Mutating a minibinder against a DUF3828 protein

The target is a DUF3828 domain-containing protein from Enterobacterales.

Target sequence: MSSQVQLKNEKILLALMLFTTLSFADSNVKGAETAALNFNKWYVGQLMQDKSPLTDYSALSKYVTSDTISALKKLYSGDSNDVDIPDVDMFIKAQDYENDWKQVSVISSDFDPVCTNVYISFGAKKEHVVADCMKDKAGIWKVSSVTLIK

Starting binder: MAEALAELLRRSPRAREAYEAYVERRRRAGLEVIDPENPEPMSELEFYIQFRSFIEAYGLEDLLQ

Structure prediction before any mutation:
Amino acid sequence: MSSQVQLKNEKILLALMLFTTLSFADSNVKGAETAALNFNKWYVGQLMQDKSPLTDYSALSKYVTSDTISALKKLYSGDSNDVDIPDVDMFIKAQDYENDWKQVSVISSDFDPVCTNVYISFGAKKEHVVADCMKDKAGIWKVSSVTLIK
Amino acid sequence: MAEALAELLRRSPRAREAYEAYVERRRRAGLEVIDPENPEPMSELEFYIQFRSFIEAYGLEDLLQ
Repeated sequence: MSSQVQLKNEKILLALMLFTTLSFADSNVKGAETAALNFNKWYVGQLMQDKSPLTDYSALSKYVTSDTISALKKLYSGDSNDVDIPDVDMFIKAQDYENDWKQVSVISSDFDPVCTNVYISFGAKKEHVVADCMKDKAGIWKVSSVTLIK
Repeated sequence: MAEALAELLRRSPRAREAYEAYVERRRRAGLEVIDPENPEPMSELEFYIQFRSFIEAYGLEDLLQ
């Protein structure tokens, strides 16, 4: 309980990097997990309202890296052709969602040199799982790419 | 993009070393890798994004002329 309150306040903490951040980089991992969770809840929520979040670039920019948005714009712009359009949504890794997919959970996270990977499950049974490749862009964690785990 | 990655790996020992490290780390985490010989599981969009992420992570931008 107190560590979560401490971590929230500690994002201004570079002066407090004395030992808390070095002994535990928990605030950065929690930031990536929170950002991934918030994105997926928002994204599925938009889909369930019959909106088109995949091409809502202004809204996506809060959650998704600019490189990825640029690639989406290129793919879905007026000069794209339908032959290049993927059959599955790149963010949820499925053609359709189930009604309980607004129940989004963080399973775990793992660091590699490319990004911090956050494993996200959709649905109460947690049978659909993706890994969000999260990148820290100027102190803001954003989704770069998504891998289907199963 | 698979052809671009394959060409990079053919011409650059530095890129091959980075790619070997990338593959080892990502497979240990249970994640897919960009594979120039078997790109098909990924869409072109996803391959492109991950290829750029690989280049950025290993500091290989200078090799993309």

The structures here are computer models, and every effect on binding is predicted by scoring them rather than measured.

The first mutant is I49→R, at a position on the binder's third helix that rests against the target's T68 and A71. It is expected to be a much weaker binder than the starting design. The model cannot place it reliably on the target, probably because a long, charged side chain suits this partly buried spot poorly.

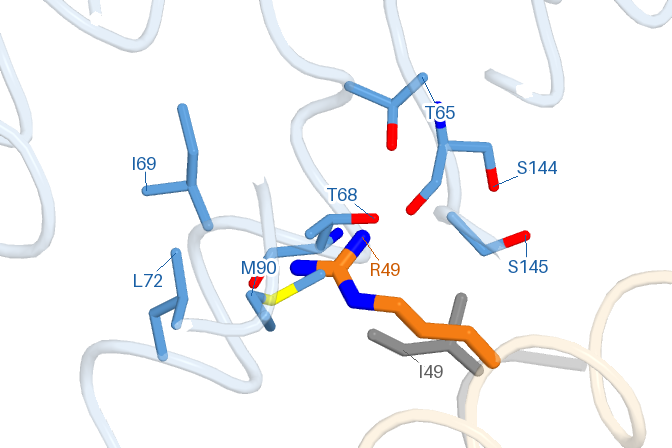
I49→R laid onto the earlier pose near target T68, M90 and S145, with the old side chain gray, the new one orange and target residues blue. In every panel, a dashed line is a polar contact in that particular model; the discussion ignores those that don't recur across predictions.

E32→L changes a binder loop residue that lies against target T147. The score is essentially unchanged. Leucine keeps the contact, and the binder's E46 and Q50 gain hydrogen bonds to target T147 and S145. The glutamate's charge seems to matter little.

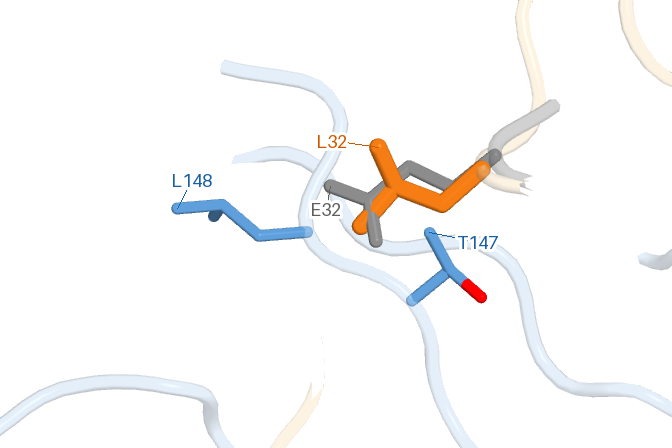
E32→L beside target T147 and L148.

Y22→S replaces a tyrosine on the second helix that covers target V114. This mutant is far inferior by the score, and its placement becomes uncertain. Serine is probably too small and polar to shield the valine.

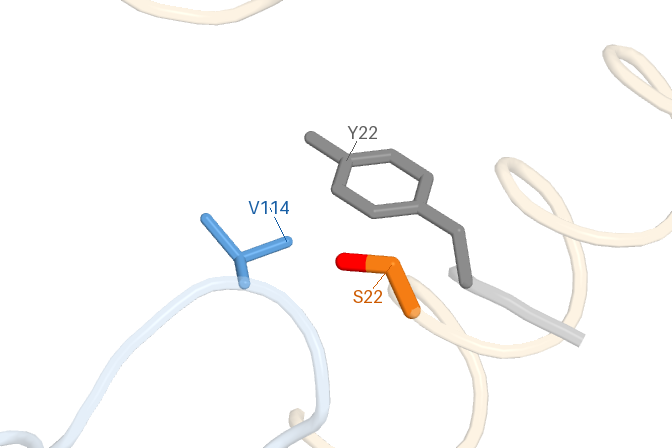
Y22→S laid onto the earlier pose, with target V114.

Next, Y22→L comes with L31→Y, in a loop where the leucine touches target N117 and Y119. Predicted binding stays about level. L22 meets target D112 and V114, while Y31 hydrogen-bonds to N117 and touches Y119 and I149. A few contacts elsewhere disappear, including a salt bridge to target K135. Position 22 may need nonpolar bulk more than a ring, though the mutations could be offsetting each other.

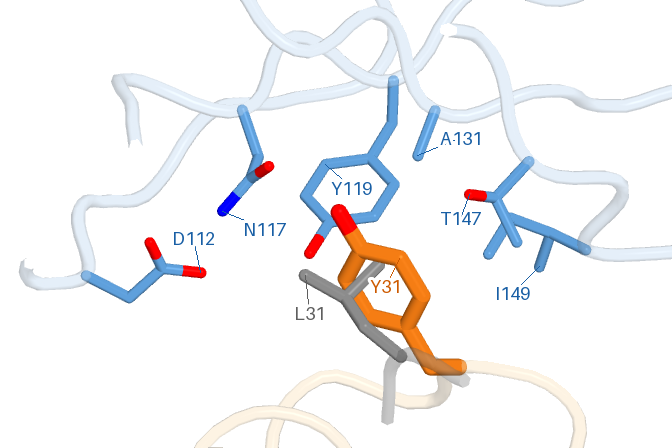
L31→Y among target N117, Y119 and I149.

E46→D shortens a third-helix residue that forms a salt bridge with target K93. The result is expected to be a much stronger binder and becomes the running best. The bridge survives, binder L45 now reaches target P86, and I49 gains M90 and S145, although A29 loses a backbone hydrogen bond to target Y119. The shorter acid may let the helix settle closer.

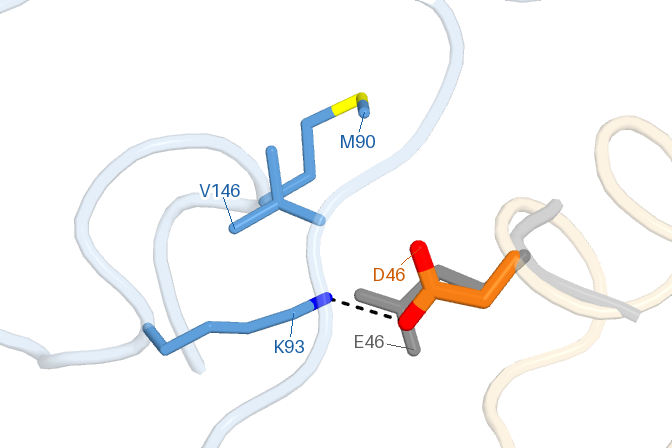
E46→D with target M90, K93 and V146.

On that background, L31→K alters the residue touching target Y119, and R52→S removes the arginine paired with target D67. By the score, the pair is far inferior to the running best, and no dependable binding position emerges. Either a charge at a nonpolar contact or the lost salt bridge could be responsible.

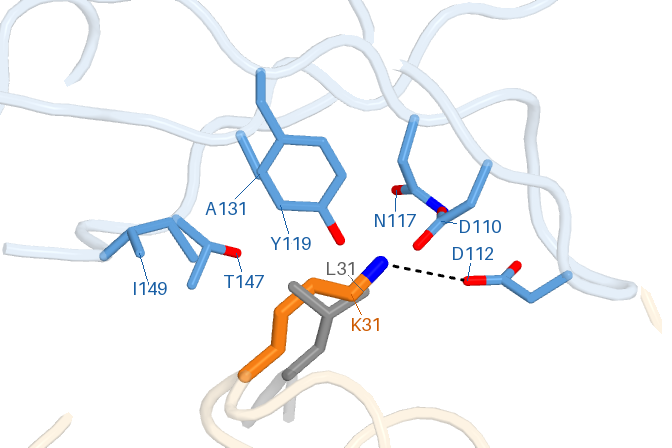
L31→K near target N117, Y119 and I149.

S43→D puts an acid just before the third helix, where serine touches target P86. A weaker binder is expected. Aspartate still touches the proline, and binder A29 regains its hydrogen bond, so the contacts do not explain the decline.

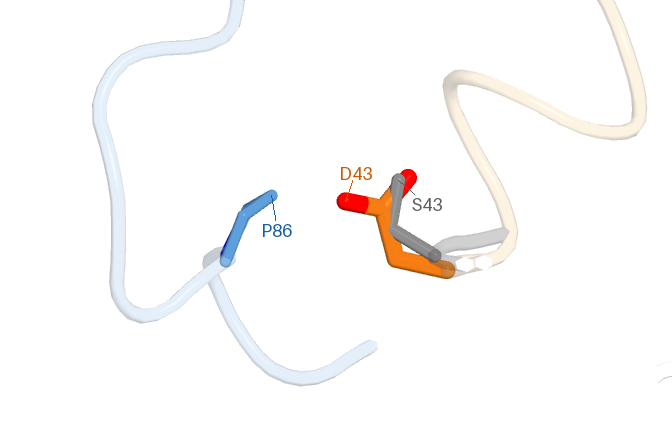
S43→D next to target P86.

I49→F changes the isoleucine now nestled among target T68, A71, M90 and S145. The mutant is expected to be a far weaker binder, with no trustworthy placement. Phenylalanine is hydrophobic too, so together with the arginine result this suggests a site with little room to spare.

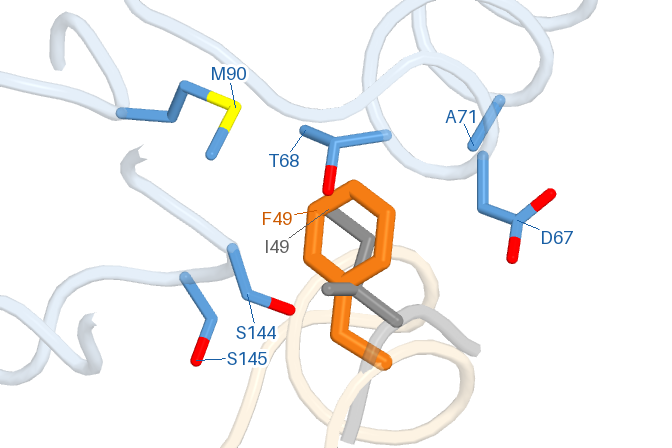
I49→F among target T68, A71, M90 and S145.

S53→D replaces a third-helix serine that hydrogen-bonds to target K135 and S144. It is superior by the score and takes over as the running best, alongside D46. Aspartate keeps the bond to S144, forms a salt bridge with K135 and lies against V114. Giving the lysine a charged partner while preserving the hydrogen bond is the likely benefit.

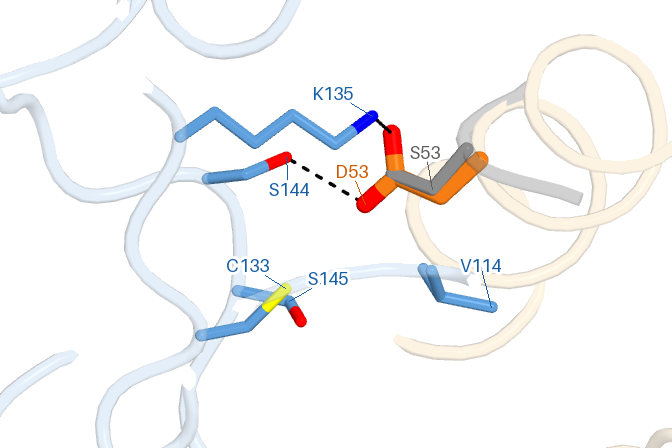
S53→D with target V114, K135 and S144.

Q50→A trims a third-helix glutamine that only grazes target S145, V146 and T147. This is expected to be a weaker binder. Alanine makes no consistent contact, so even the glutamine's light touch on this strand may be useful.

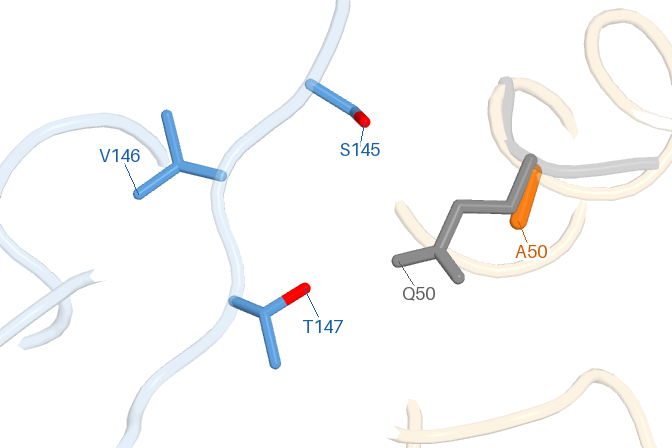
Q50→A opposite target S145, V146 and T147.

R52→T and D53→H are tested together. The arginine hydrogen-bonds to target T68, S144 and the backbone of D67, while the aspartate engages V114, K135 and S144. The mutant proves far inferior by the score, and the model cannot settle on how it binds. Threonine probably lacks arginine's reach and histidine lacks the negative charge, but their effects cannot be separated.

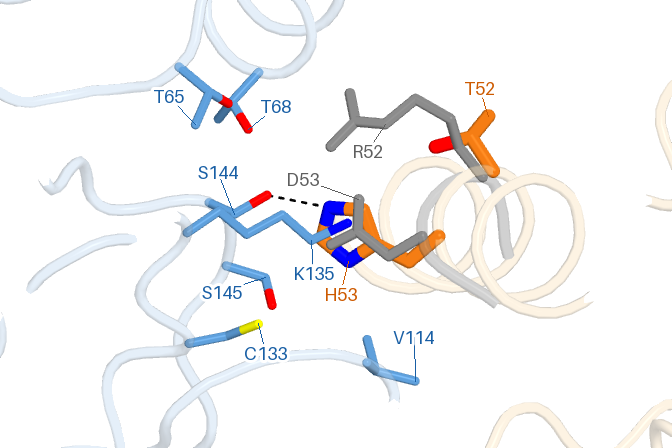
R52→T and D53→H near target T68, K135 and S144.

E56→R reverses the charge of a third-helix residue that pairs with target K135 but also sits near the like-charged D67. The prediction is for a weaker binder. Arginine does bridge to D67, but its position no longer pairs with K135, binder D53 loses some contact with that lysine, and S43 and L45 leave target P86. Satisfying the lysine appears to matter more than avoiding the aspartate.

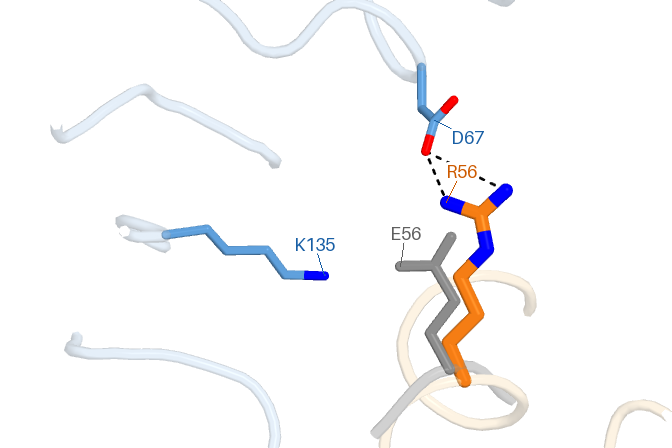
E56→R with target D67 and K135.

E32→P returns to the loop residue beside target T147. It is neither superior nor inferior by the score, so the running best stands. Proline maintains the contact, while binder R52 loses some contact with target D67. As with leucine, the position seems tolerant.

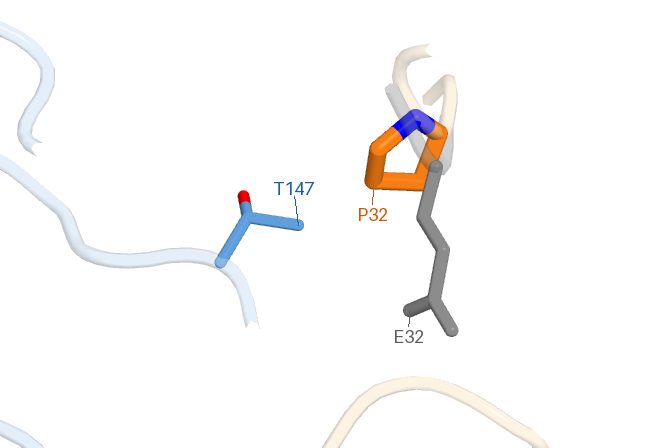
E32→P beside target T147.

L45→A shrinks a third-helix leucine that contacts target A71, L75, P86 and M90. The mutant is inferior by the score. Alanine merely brushes L75, presumably leaving this hydrophobic patch poorly covered.

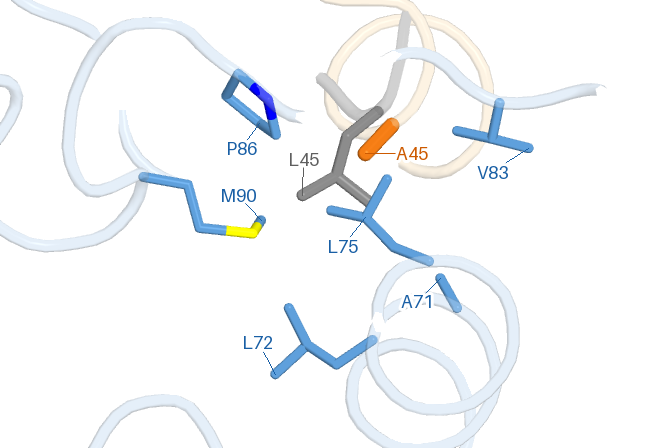
L45→A facing target A71, L75, P86 and M90.

G30→L changes a loop glycine in faint contact with target I149, and E56→W replaces the glutamate paired with K135. Together they are expected to make a much weaker binder. Leucine still only skims I149, and tryptophan finds no steady partner. Losing the salt bridge would fit the E56→R result, but the loop may also need glycine's flexibility.

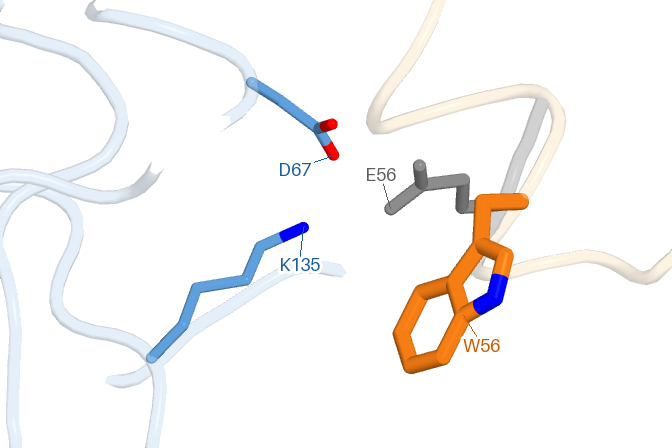
E56→W near target D67 and K135.

A57→M enlarges a third-helix alanine that sits against target V114. By the score it is far inferior, and the modelled complex becomes unreliable. There is probably too little space here for methionine.

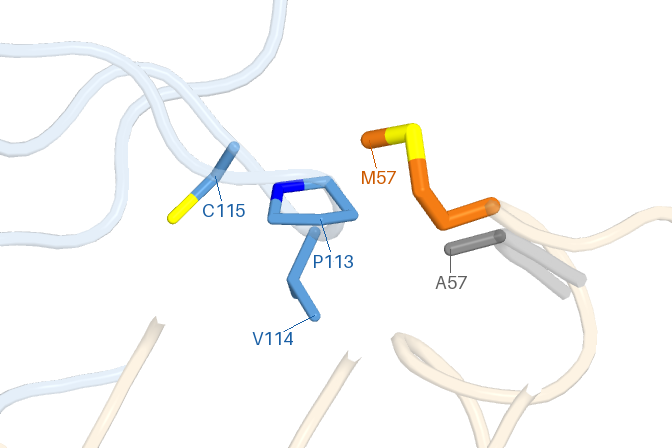
A57→M beside target P113, V114 and C115.

I49→L and A57→T are subtler changes, at residues that touch target M90 and S145, and V114, respectively. A much weaker binder is expected. L49 keeps those contacts and adds T68, and T57 adds P113, but binder L45 loses target A71 and D53 loses some contact with K135. Either new shape might nudge the helix out of place.

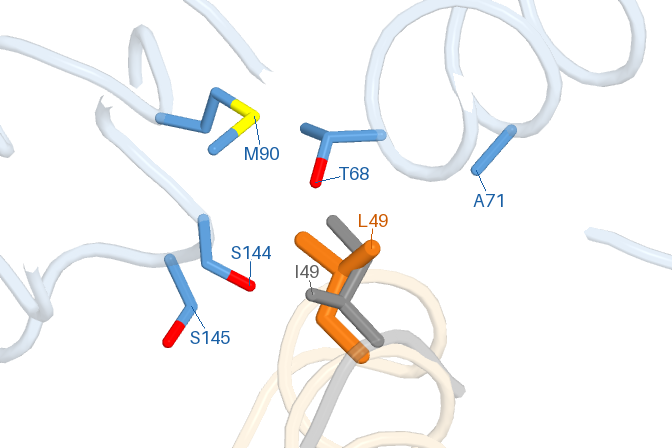
I49→L among target T68, A71, M90 and S145.

E44→P and Y48→E change the beginning of the third helix, where the glutamate lies near the like-charged target D84 and the tyrosine touches A71. The pair is superior by the score and becomes the running best. P44 has no lasting target contact, E48 forms a salt bridge with K74, and binder I49 touches target T68. The gain could come from less repulsion, the new bridge, or proline's fit at the start of a helix.

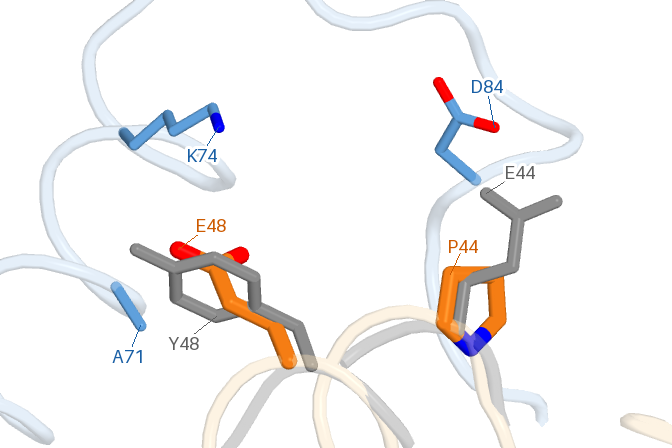
E44→P and Y48→E with target A71, K74 and D84.

D46→E and D53→S restore the starting residues at the positions paired with target K93 and K135. This mutant is expected to be a much weaker binder than the running best. E46 still bridges to K93, but S53 offers K135 only a hydrogen bond, binder L45 loses target P86, and I49 loses S145. That agrees with the earlier gains from each aspartate.

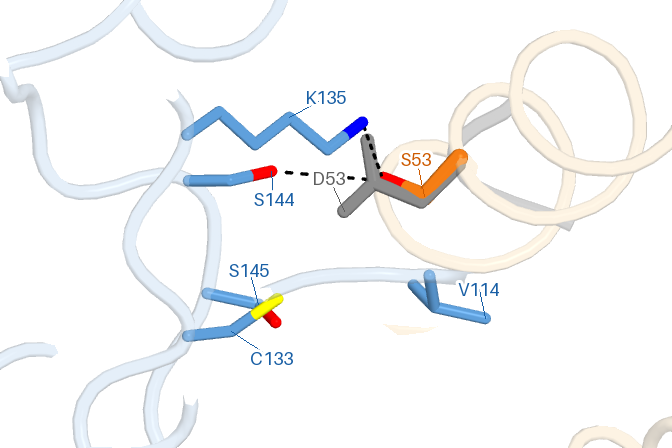
D53→S with target V114, K135 and S144.

The best design overall carries E44→P, E46→D, Y48→E and S53→D. It is far superior to the start by the score, and its interface is modelled with confidence.

Final binder: MAEALAELLRRSPRAREAYEAYVERRRRAGLEVIDPENPEPMSPLDFEIQFRDFIEAYGLEDLLQ

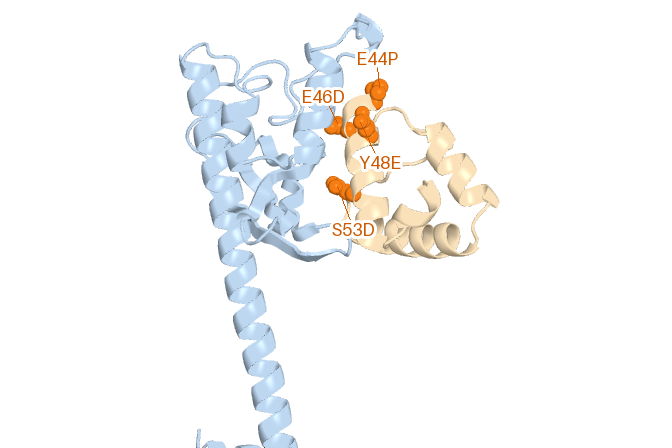
The final complex, with the target pale blue, the binder pale orange and the side chains that differ from the start as orange spheres.

The predictions favor a binder whose third helix combines closely fitting nonpolar residues with acids facing the target's lysines. Leucine at binder position 45 covers target A71, L75, P86 and M90, and isoleucine at 49 fits among T68, A71, M90 and S145. Around target V114, they favor a small residue at 57 and a sizeable hydrophobic one at 22.

Among the acids, the clearest preferences are aspartate at 46 for target K93 and aspartate at 53 for K135 and S144. Glutamate at 56 also serves K135 and K137. Glutamate at 48, facing K74, is supported only together with proline at 44. Q50 and S43 are worth keeping, as probably are R52 and an uncharged, bulky residue at 31, while position 32 accepts varied side chains.

The changes to avoid, according to these predictions, are larger side chains at 49 or 57, very small ones at 22 or 45, an acid at 43, and the loss of negative charge opposite target K135.